Target, a ferric uptake regulator (Fur family) from Halobacteroidaceae: MALKTEKDSKVRGIISDIRWQTDLHLTSQRKVILETLIENSDQHLSVDDIYSLIKEKNDFIGLATIYRNLDLLEELGVVVKRNFDDKSAKYEFIFGDKLKHHHLICESCGKVMEIENFLPDGLKEEVMETKEFQITDYSLQIYGYCKECRSNS

Starting design, a 66-residue minibinder: QRRREEEEIRRFYREILRRIIKYFRRSGNDDYRFVDRVYENSPNMSLEDLREFLISFLYALLSSLQ

The predicted pose of the binder on its target:
């Protein structure tokens, strides 16, 4: 990684002083949970999905360990647990460039589509004018029918 | 626009750092107090460096859980 400024060099010095090398060099099959989430960061995965993906890598981690690690990652804000349908909770890895993922949820098949920052210009102003409410953050869950379900109703 | 998105991403990474600090304080584990220093310096870190640190930290943390 190239150094660009003296400020960047100082920051890297602080990171290296924080002795992460020992932990980063530890080999652990439990790292595979995080790897699986990162590799599938554009998807919403159930615990069973994660278990199956790990098994495909010729690794084995018990379901209890997966739940425990997901609980920690959720507490840290790295994953979000969502219930898009009535069957099972899904986990989304949100550690990326697009923090505010808005969702289109198909009410028929349960498909979840990601949409990016989607706030029409002037909406914040309109809400302030009509409700005297200042928007500081939002997350949209939009329900409807995907292309296939809309066609097959 | 793009600059606003980068500021939001930085706030998100800083919030993760804050939750990590809170987690270890609540559990009584002082081994990771260096994360406080990273949090204090995080306004001066690039987003790439923040992301790299957080990913590396998460790998180490999950490895230590068993």
């Amino acid at each position: 990684m190239a150094l660009k400024t003296e400020k960047d060099s100082k920051v890297r010095g602080i990171i290296s002083d924080i002795r992460w090398q020992t932990d980063l060099h530890l080999t652990s099959q439990r790292k595979v949970i995080l790897e699986t989430l990162i590799e599938n960061s554009d998807q919403h995965l159930s615990v069973d999905d994660i278990y199956s993906l790990i098994k495909e890598k010729n690794d084995f981690i018990g379901l209890a360990t997966i739940y425990r690690n997901l609980d920690l990652l959720e507490e840290l804000g790295v994953v979000v647990k969502r219930n898009f349908d009535d069957k099972s909770a899904k986990y989304e890895f949100i550690f990326g460039d697009k923090l505010k993922h808005h969702h289109l949820i198909c009410e028929s098949c349960g498909k979840v589509m990601e949409i990016e920052n989607f706030l029409p210009d002037g909406l914040k102003e309109e809400v302030m004018e009509t409700k005297e409410f200042q928007i500081t953050d939002y997350s949209l869950q939009i329900y409807g029918y995907c292309k296939e379900c809309r066609s097959n109703s | 626009q793009r600059r606003r998105e980068e500021e939001e991403i930085r706030r998100f990474y800083r919030e993760i750092l804050r939750r990590i600090i809170k987690y270890f304080r609540r559990s009584g584990n002082d081994d990771y107090r260096f994360v406080d220093r990273v949090y204090e310096n995080s306004p001066n870190m690039s987003l790439e460096d923040l992301r790299e640190f957080l990913i590396s930290f998460l790998y180490a943390l999950l490895s230590s859980l068993q």

The starting binder laid three helices against the target. Its first and third helices met a largely nonpolar surface that included target L34, L72, L73, L76, V78 and F95, while its second reached target K7 and I18. All structures and binding outcomes here came from prediction, and none was measured. Each mutant was compared with the baseline, the best design up to that point.

## Mutant 1: Y23K+N44I+L61I

Binder Y23 and L61 both rested on target L72, and binder N44 lay against target K7. Together the swaps were predicted to weaken binding greatly, and the model could not place the mutant reliably. A charged lysine may have suited the leucine surface poorly, though any of the swaps could have contributed.

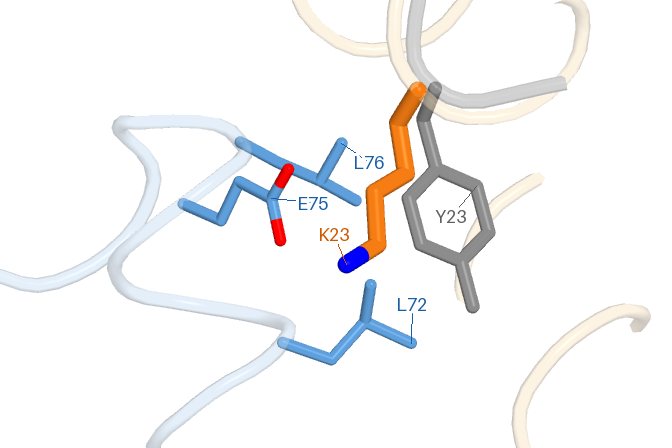
Y23K overlaid on the baseline pose near target L72, E75 and L76, with the old side chain gray, the new one orange and target residues blue. In every panel, a dashed line is a polar contact in that particular model; the text counts only contacts that most of the models share.

## Mutant 2: F53L+S63A

In the third helix, F53 grazed target I15 and S63 grazed target K31. The predicted effect on binding was favorable, and this mutant became the baseline. L53 settled against target I15 and I18, while A63 only brushed target H25. Binder R37 also gained a salt bridge to target D17. Leucine probably fitted the isoleucine pair better than the rigid ring had, but neither swap was tested alone.

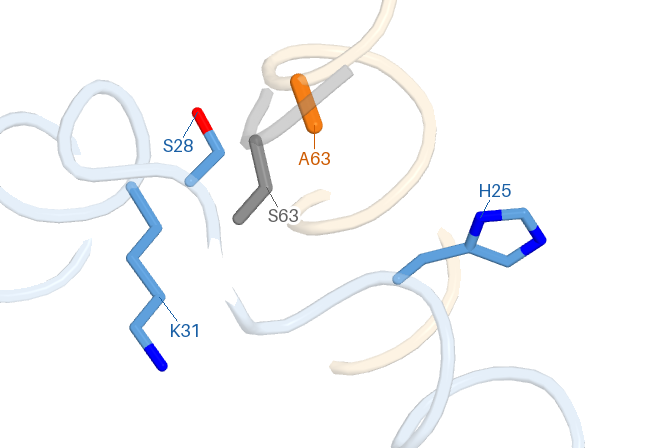
S63A beside target H25, S28 and K31.

## Mutant 3: L53E+L62F

Binder L53 covered target I15 and I18, and binder L62 sat among target L34, N69 and L73. The mutant was a far worse predicted binder than the baseline. E53 kept no consistent contact, whereas F62 retained the leucine's neighbors and added target R30 and L72. Replacing a nonpolar contact with a carboxylate was a likely cost, and the ring may also have crowded its site.

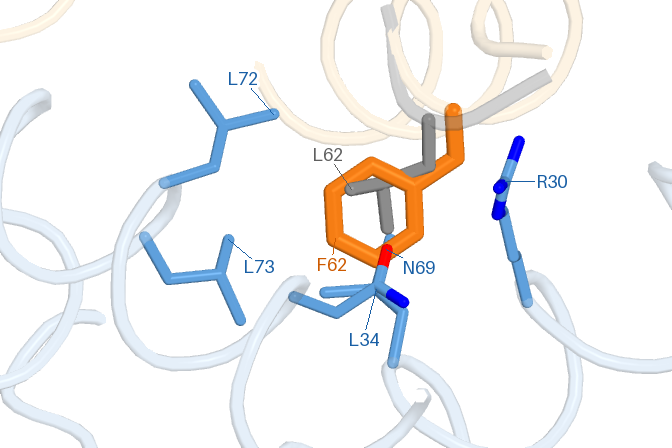
L62F among target R30, L34, N69, L72 and L73, with the old binder overlaid on the new pose.

## Mutant 4: I20A+L62E

Binder I20 leaned on target L76, and L62 lay against target L34, N69 and L73. These swaps sharply weakened modelled binding, leaving no dependable pose. Alanine probably reached too short a distance, and glutamate would have paid heavily for giving up water beside leucines.

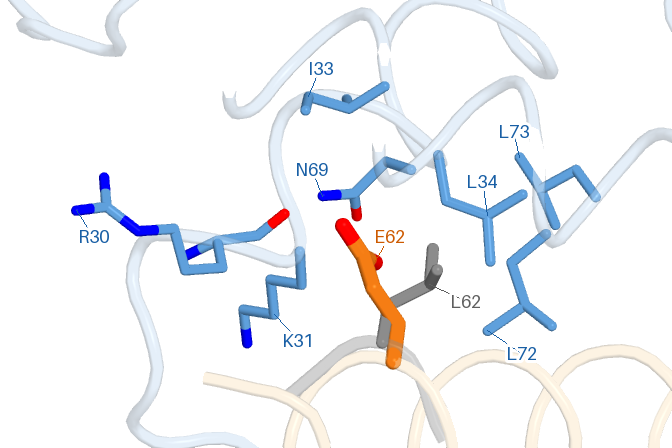
L62E overlaid on the baseline pose near target L34, N69, L72 and L73.

## Mutant 5: Y23F+L61A

Binder Y23 touched target L72, and binder L61 touched target L72 and L76. The computed effect was favorable, so both swaps entered the baseline. F23 kept the contact with target L72, while A61 only skimmed the two leucines. Binder E8 regained a salt bridge to target K100 that mutant 2 had lost. Removing a hydroxyl and trimming a nearby side chain may have let the helices seat more comfortably.

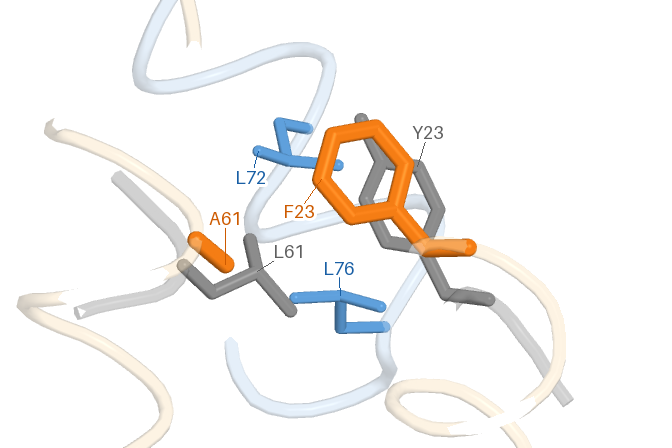
L61A and Y23F beside target L72 and L76.

## Mutant 6: F23P+M45S+L65W

Binder F23 met target L72, and M45, in a loop, met target V11. Binder L65 touched target N69 and L72 and made a backbone hydrogen bond to target R30. The mutant was predicted to bind far less well than the baseline, and its placement was uncertain. Proline, which lacks an amide hydrogen, may have disrupted the first helix, although the smaller serine and bulkier tryptophan were also suspects.

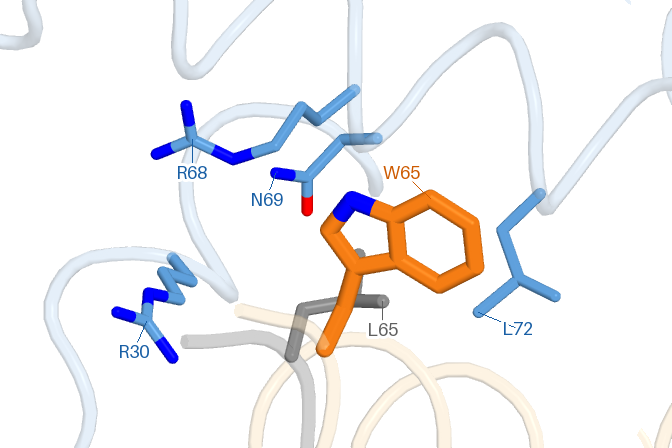
L65W overlaid on the baseline pose near target R30, R68, N69 and L72.

## Mutant 7: A61Q+L62F

Binder A61 lightly touched target L72 and L76, while L62 nestled among target L34, N69, L72 and L73. The pair greatly weakened predicted binding, and no trustworthy arrangement emerged. Both swaps added bulk to a possibly tight space. L62F had now appeared in two poor mutants, though never alone.

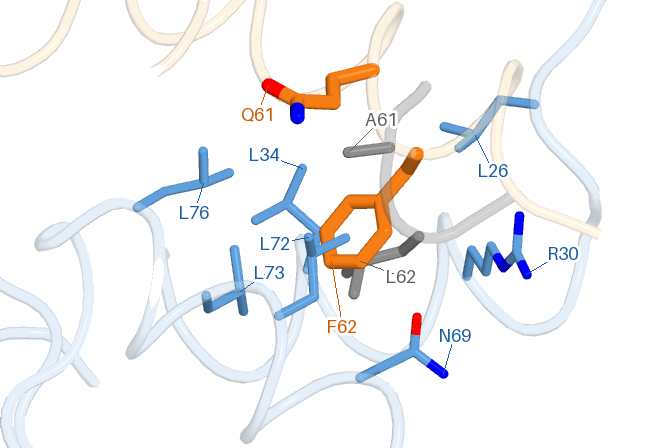
L62F and A61Q near target L34, N69, L72, L73 and L76.

## Mutant 8: Y59F+L65E

Binder Y59 spanned target L26, K31, L34 and E35. Binder L65 touched target N69 and L72, with its backbone bonded to target R30. The expected effect on binding was unfavorable. F59 lost only target E35, but E65 retained only target L72. A carboxylate beside that leucine seemed the likelier cost, although the missing tyrosine hydroxyl could also have mattered.

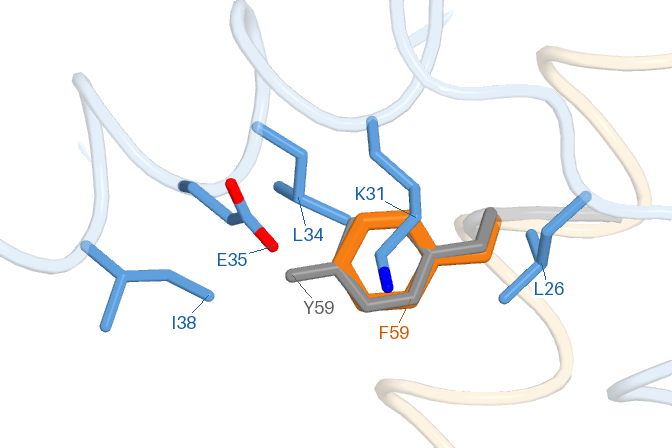
Y59F beside target L26, K31, L34, E35 and I38.

## Mutant 9: R26V+N44W

Binder R26 formed a salt bridge with target E75, and N44 touched target K7. The mutant was about as good a predicted binder as the baseline, which was retained. V26 had no lasting contact, and W44 still met target K7. The pose shifted, moving binder F12 from target I94 and L99 toward S41 and F93. The salt bridge was apparently dispensable, unless the new contacts compensated for it.

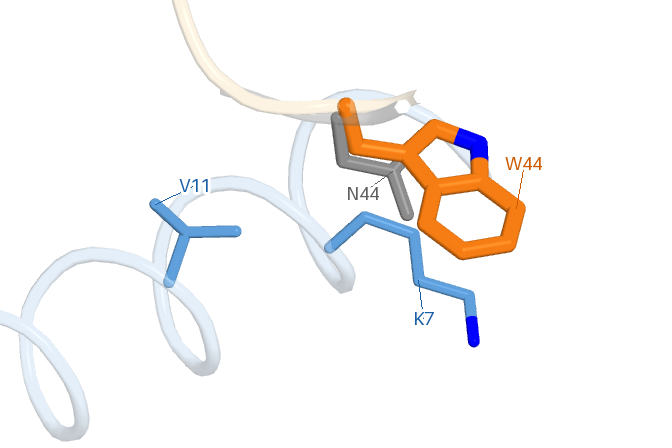
N44W near target K7 and V11, with the old binder overlaid on the new pose.

## Mutant 10: R19Q+I20F

Binder R19 and I20 both lay against target L76, and the arginine also hydrogen-bonded to the backbone of target E75. The swaps weakened computed binding severely, and the pose could not be established. The shorter glutamine may have missed that backbone, or phenylalanine may have been too large for the isoleucine's place.

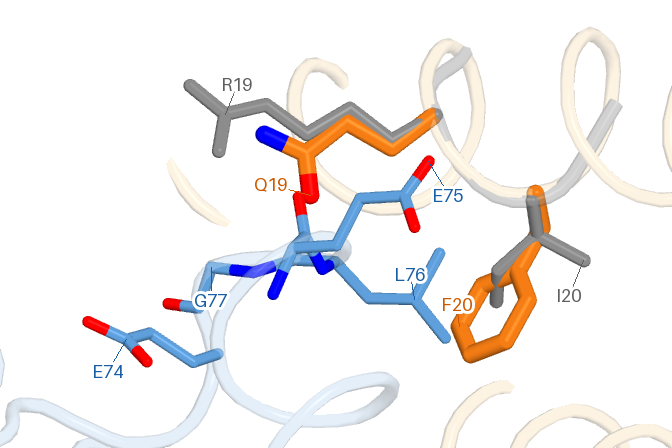
R19Q and I20F overlaid on the baseline pose near target E74, E75, L76 and G77.

## Mutant 11: F34H+I55F+Q66V

Binder F34 covered target I18 and Q21, I55 touched target I38 and F95, and Q66 made a backbone hydrogen bond to target R68. The predicted effect was strongly unfavorable, with no reliable docking. Histidine's polarity or the added bulk at position 55 could have disturbed nonpolar packing, but the causes could not be separated.

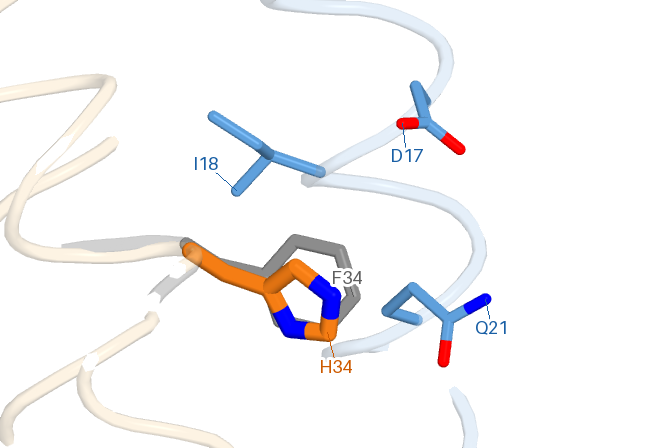
F34H overlaid on the baseline pose near target D17, I18 and Q21.

## Mutant 12: Y13M+I55V+Y59D

Binder Y13 met target F95 and G96, I55 met target I38 and F95, and Y59 stretched across target L26, K31, L34 and E35. The mutant was a much poorer modelled binder than the baseline, and its position remained unresolved. Every swap shrank a contacting side chain, and aspartate probably also brought an unwelcome charge near target L34 and E35.

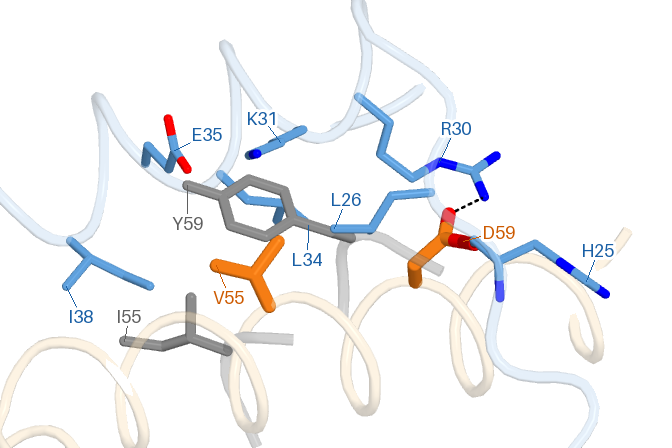
Y59D and I55V near target L26, K31, L34, E35 and I38.

## Mutant 13: E5Q+R51H

Binder E5 brushed target N117, and R51 lay against target F95. These swaps left predicted binding essentially unchanged and were not carried forward. Q5 made no regular contact, while H51 stayed on target F95. Some contacts elsewhere lapsed, including the salt bridge from binder E8 to target K100. Histidine's flat ring apparently could stand in for arginine against an aromatic partner.

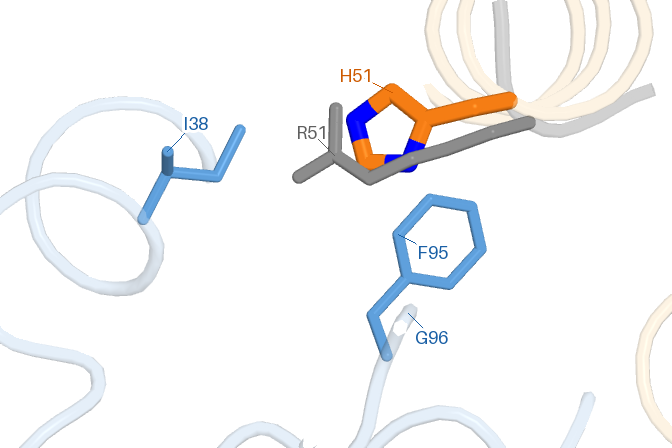
R51H beside target I38, F95 and G96.

## Mutant 14: F12Y+N44R+L54I

Binder F12 touched target I94, F95 and L99, N44 touched target K7, and L54 touched target F95. The computed effect on binding was favorable, and the mutant became the baseline.

Y12 hydrogen-bonded to the backbone of target G77 while contacting target F95, L99 and H103, and I54 stayed on target F95. Binder E8 exchanged its salt bridge for a hydrogen bond to target Y143, and binder R19 gained a salt bridge to target E114. Tyrosine offered a plausible explanation, since it kept a ring for packing and added a hydroxyl with a partner, but it was not tested alone. R44 put a positive charge near target K7, a contact that did not explain the gain.

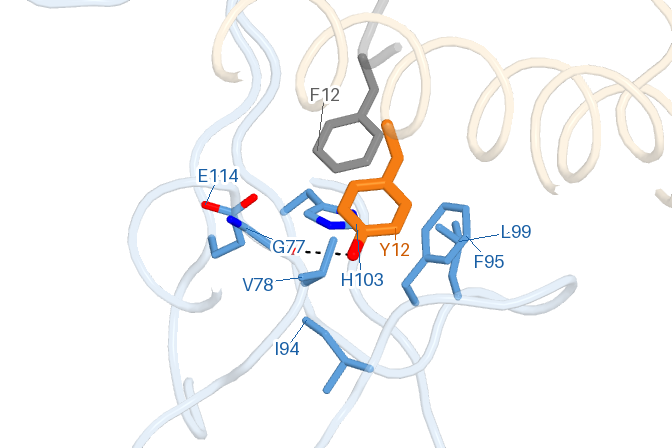
F12Y among target G77, V78, I94, F95, L99 and H103.

## Mutant 15: F23Y+R51E+L65K

Binder F23 rested on target L72, R51 ran along target F95, G96 and D97, and L65 met target R68, N69 and L72. The mutant was expected to bind far worse than the baseline. Y23 kept its contact, E51 kept only target F95, and K65 merely grazed target R30. Charge repulsion was a plausible cause, with glutamate introduced near target D97 and lysine near target arginines. The lost leucine packing probably added to the cost.

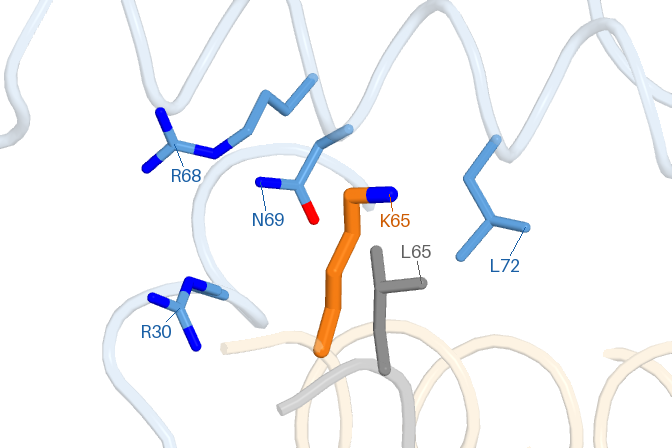
L65K near target R30, R68, N69 and L72.

## Mutant 16: R4H+Y12F+L62H

Binder R4 skimmed target Y143, and L62 sat among target L34, N69 and L73. Binder Y12 bonded to the backbone of target G77 and touched target F95, L99 and H103. The swaps greatly weakened predicted binding and gave no credible pose. Y12F removed the hydroxyl, but earlier baselines had docked with phenylalanine there, so the polar ring at position 62 was the stronger suspect.

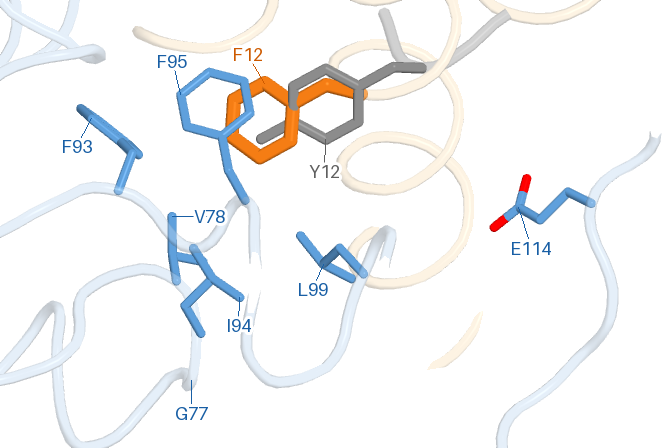
Y12F overlaid on the baseline pose near target G77, V78, F95 and L99.

## Mutant 17: E8Y+Y59L+A61F

Binder E8 touched target Q141 and hydrogen-bonded to target Y143. Binder Y59 covered target L26, K31 and L34, and A61 brushed target L72 and L76. The modelled effect on binding was strongly unfavorable. Y8 moved to target K100, L59 kept the same neighbors, and F61 pressed against target L76. The salt bridge from binder R19 to target E114 disappeared. Lost polar contacts and crowding at position 61 may both have contributed.

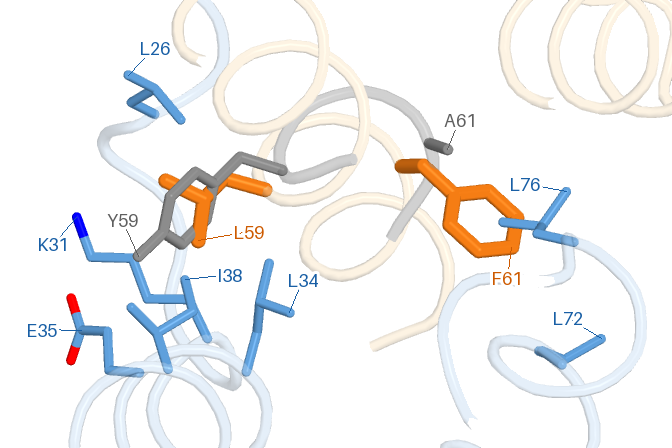
Y59L and A61F near target L26, K31, L34, L72 and L76.

## The final design

Mutant 14 was the best design overall, carrying F12Y+Y23F+N44R+F53L+L54I+L61A+S63A relative to the start. It was predicted to bind far better than the starting design, with a confidently modelled interface.

Final sequence: QRRREEEEIRRYYREILRRIIKFFRRSGNDDYRFVDRVYENSPRMSLEDLRELIISFLYAALASLQ

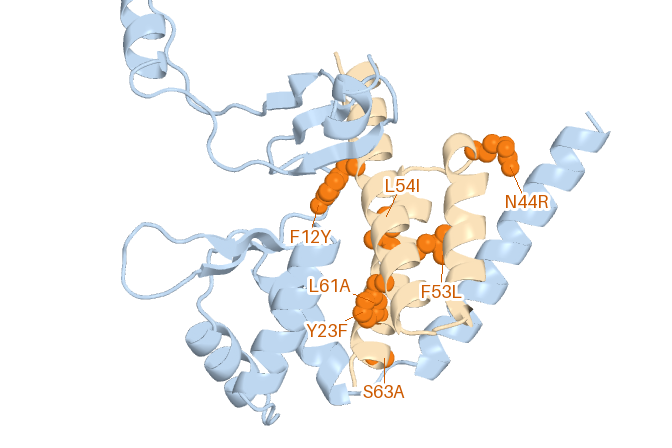
The final complex, with the target pale blue, the binder pale orange and side chains that differ from the start shown as orange spheres.

## What the predictions favored

The predictions favored a broad nonpolar face with closely fitted side chains, although every mutant combined swaps and so each positional preference remained an inference. Binder I20, F23, L62 and L65 covered the region around target L72, L73 and L76, with a small alanine at position 61. Binder Y12, Y13, I16, I54 and I55 gathered around target F95. Binder L53 and F34 covered target I18, and binder Y59 lay across target L26, K31 and L34.

Polar groups appeared most useful where they had defined partners: binder Y12 with the backbone of target G77, binder R19 with target E114 and the backbone of E75, and binder E8 with target Y143. Binder positions 5, 26 and 44 seemed more permissive, and position 51 accepted arginine or histidine.

The predictions argued against charged residues at binder positions 23, 53, 59, 62 and 65, glutamate at 51, proline in the first helix, and added bulk at 20, 55 or 61. Leucine at position 62 was especially worth keeping, since every mutant that replaced it was predicted to bind far worse.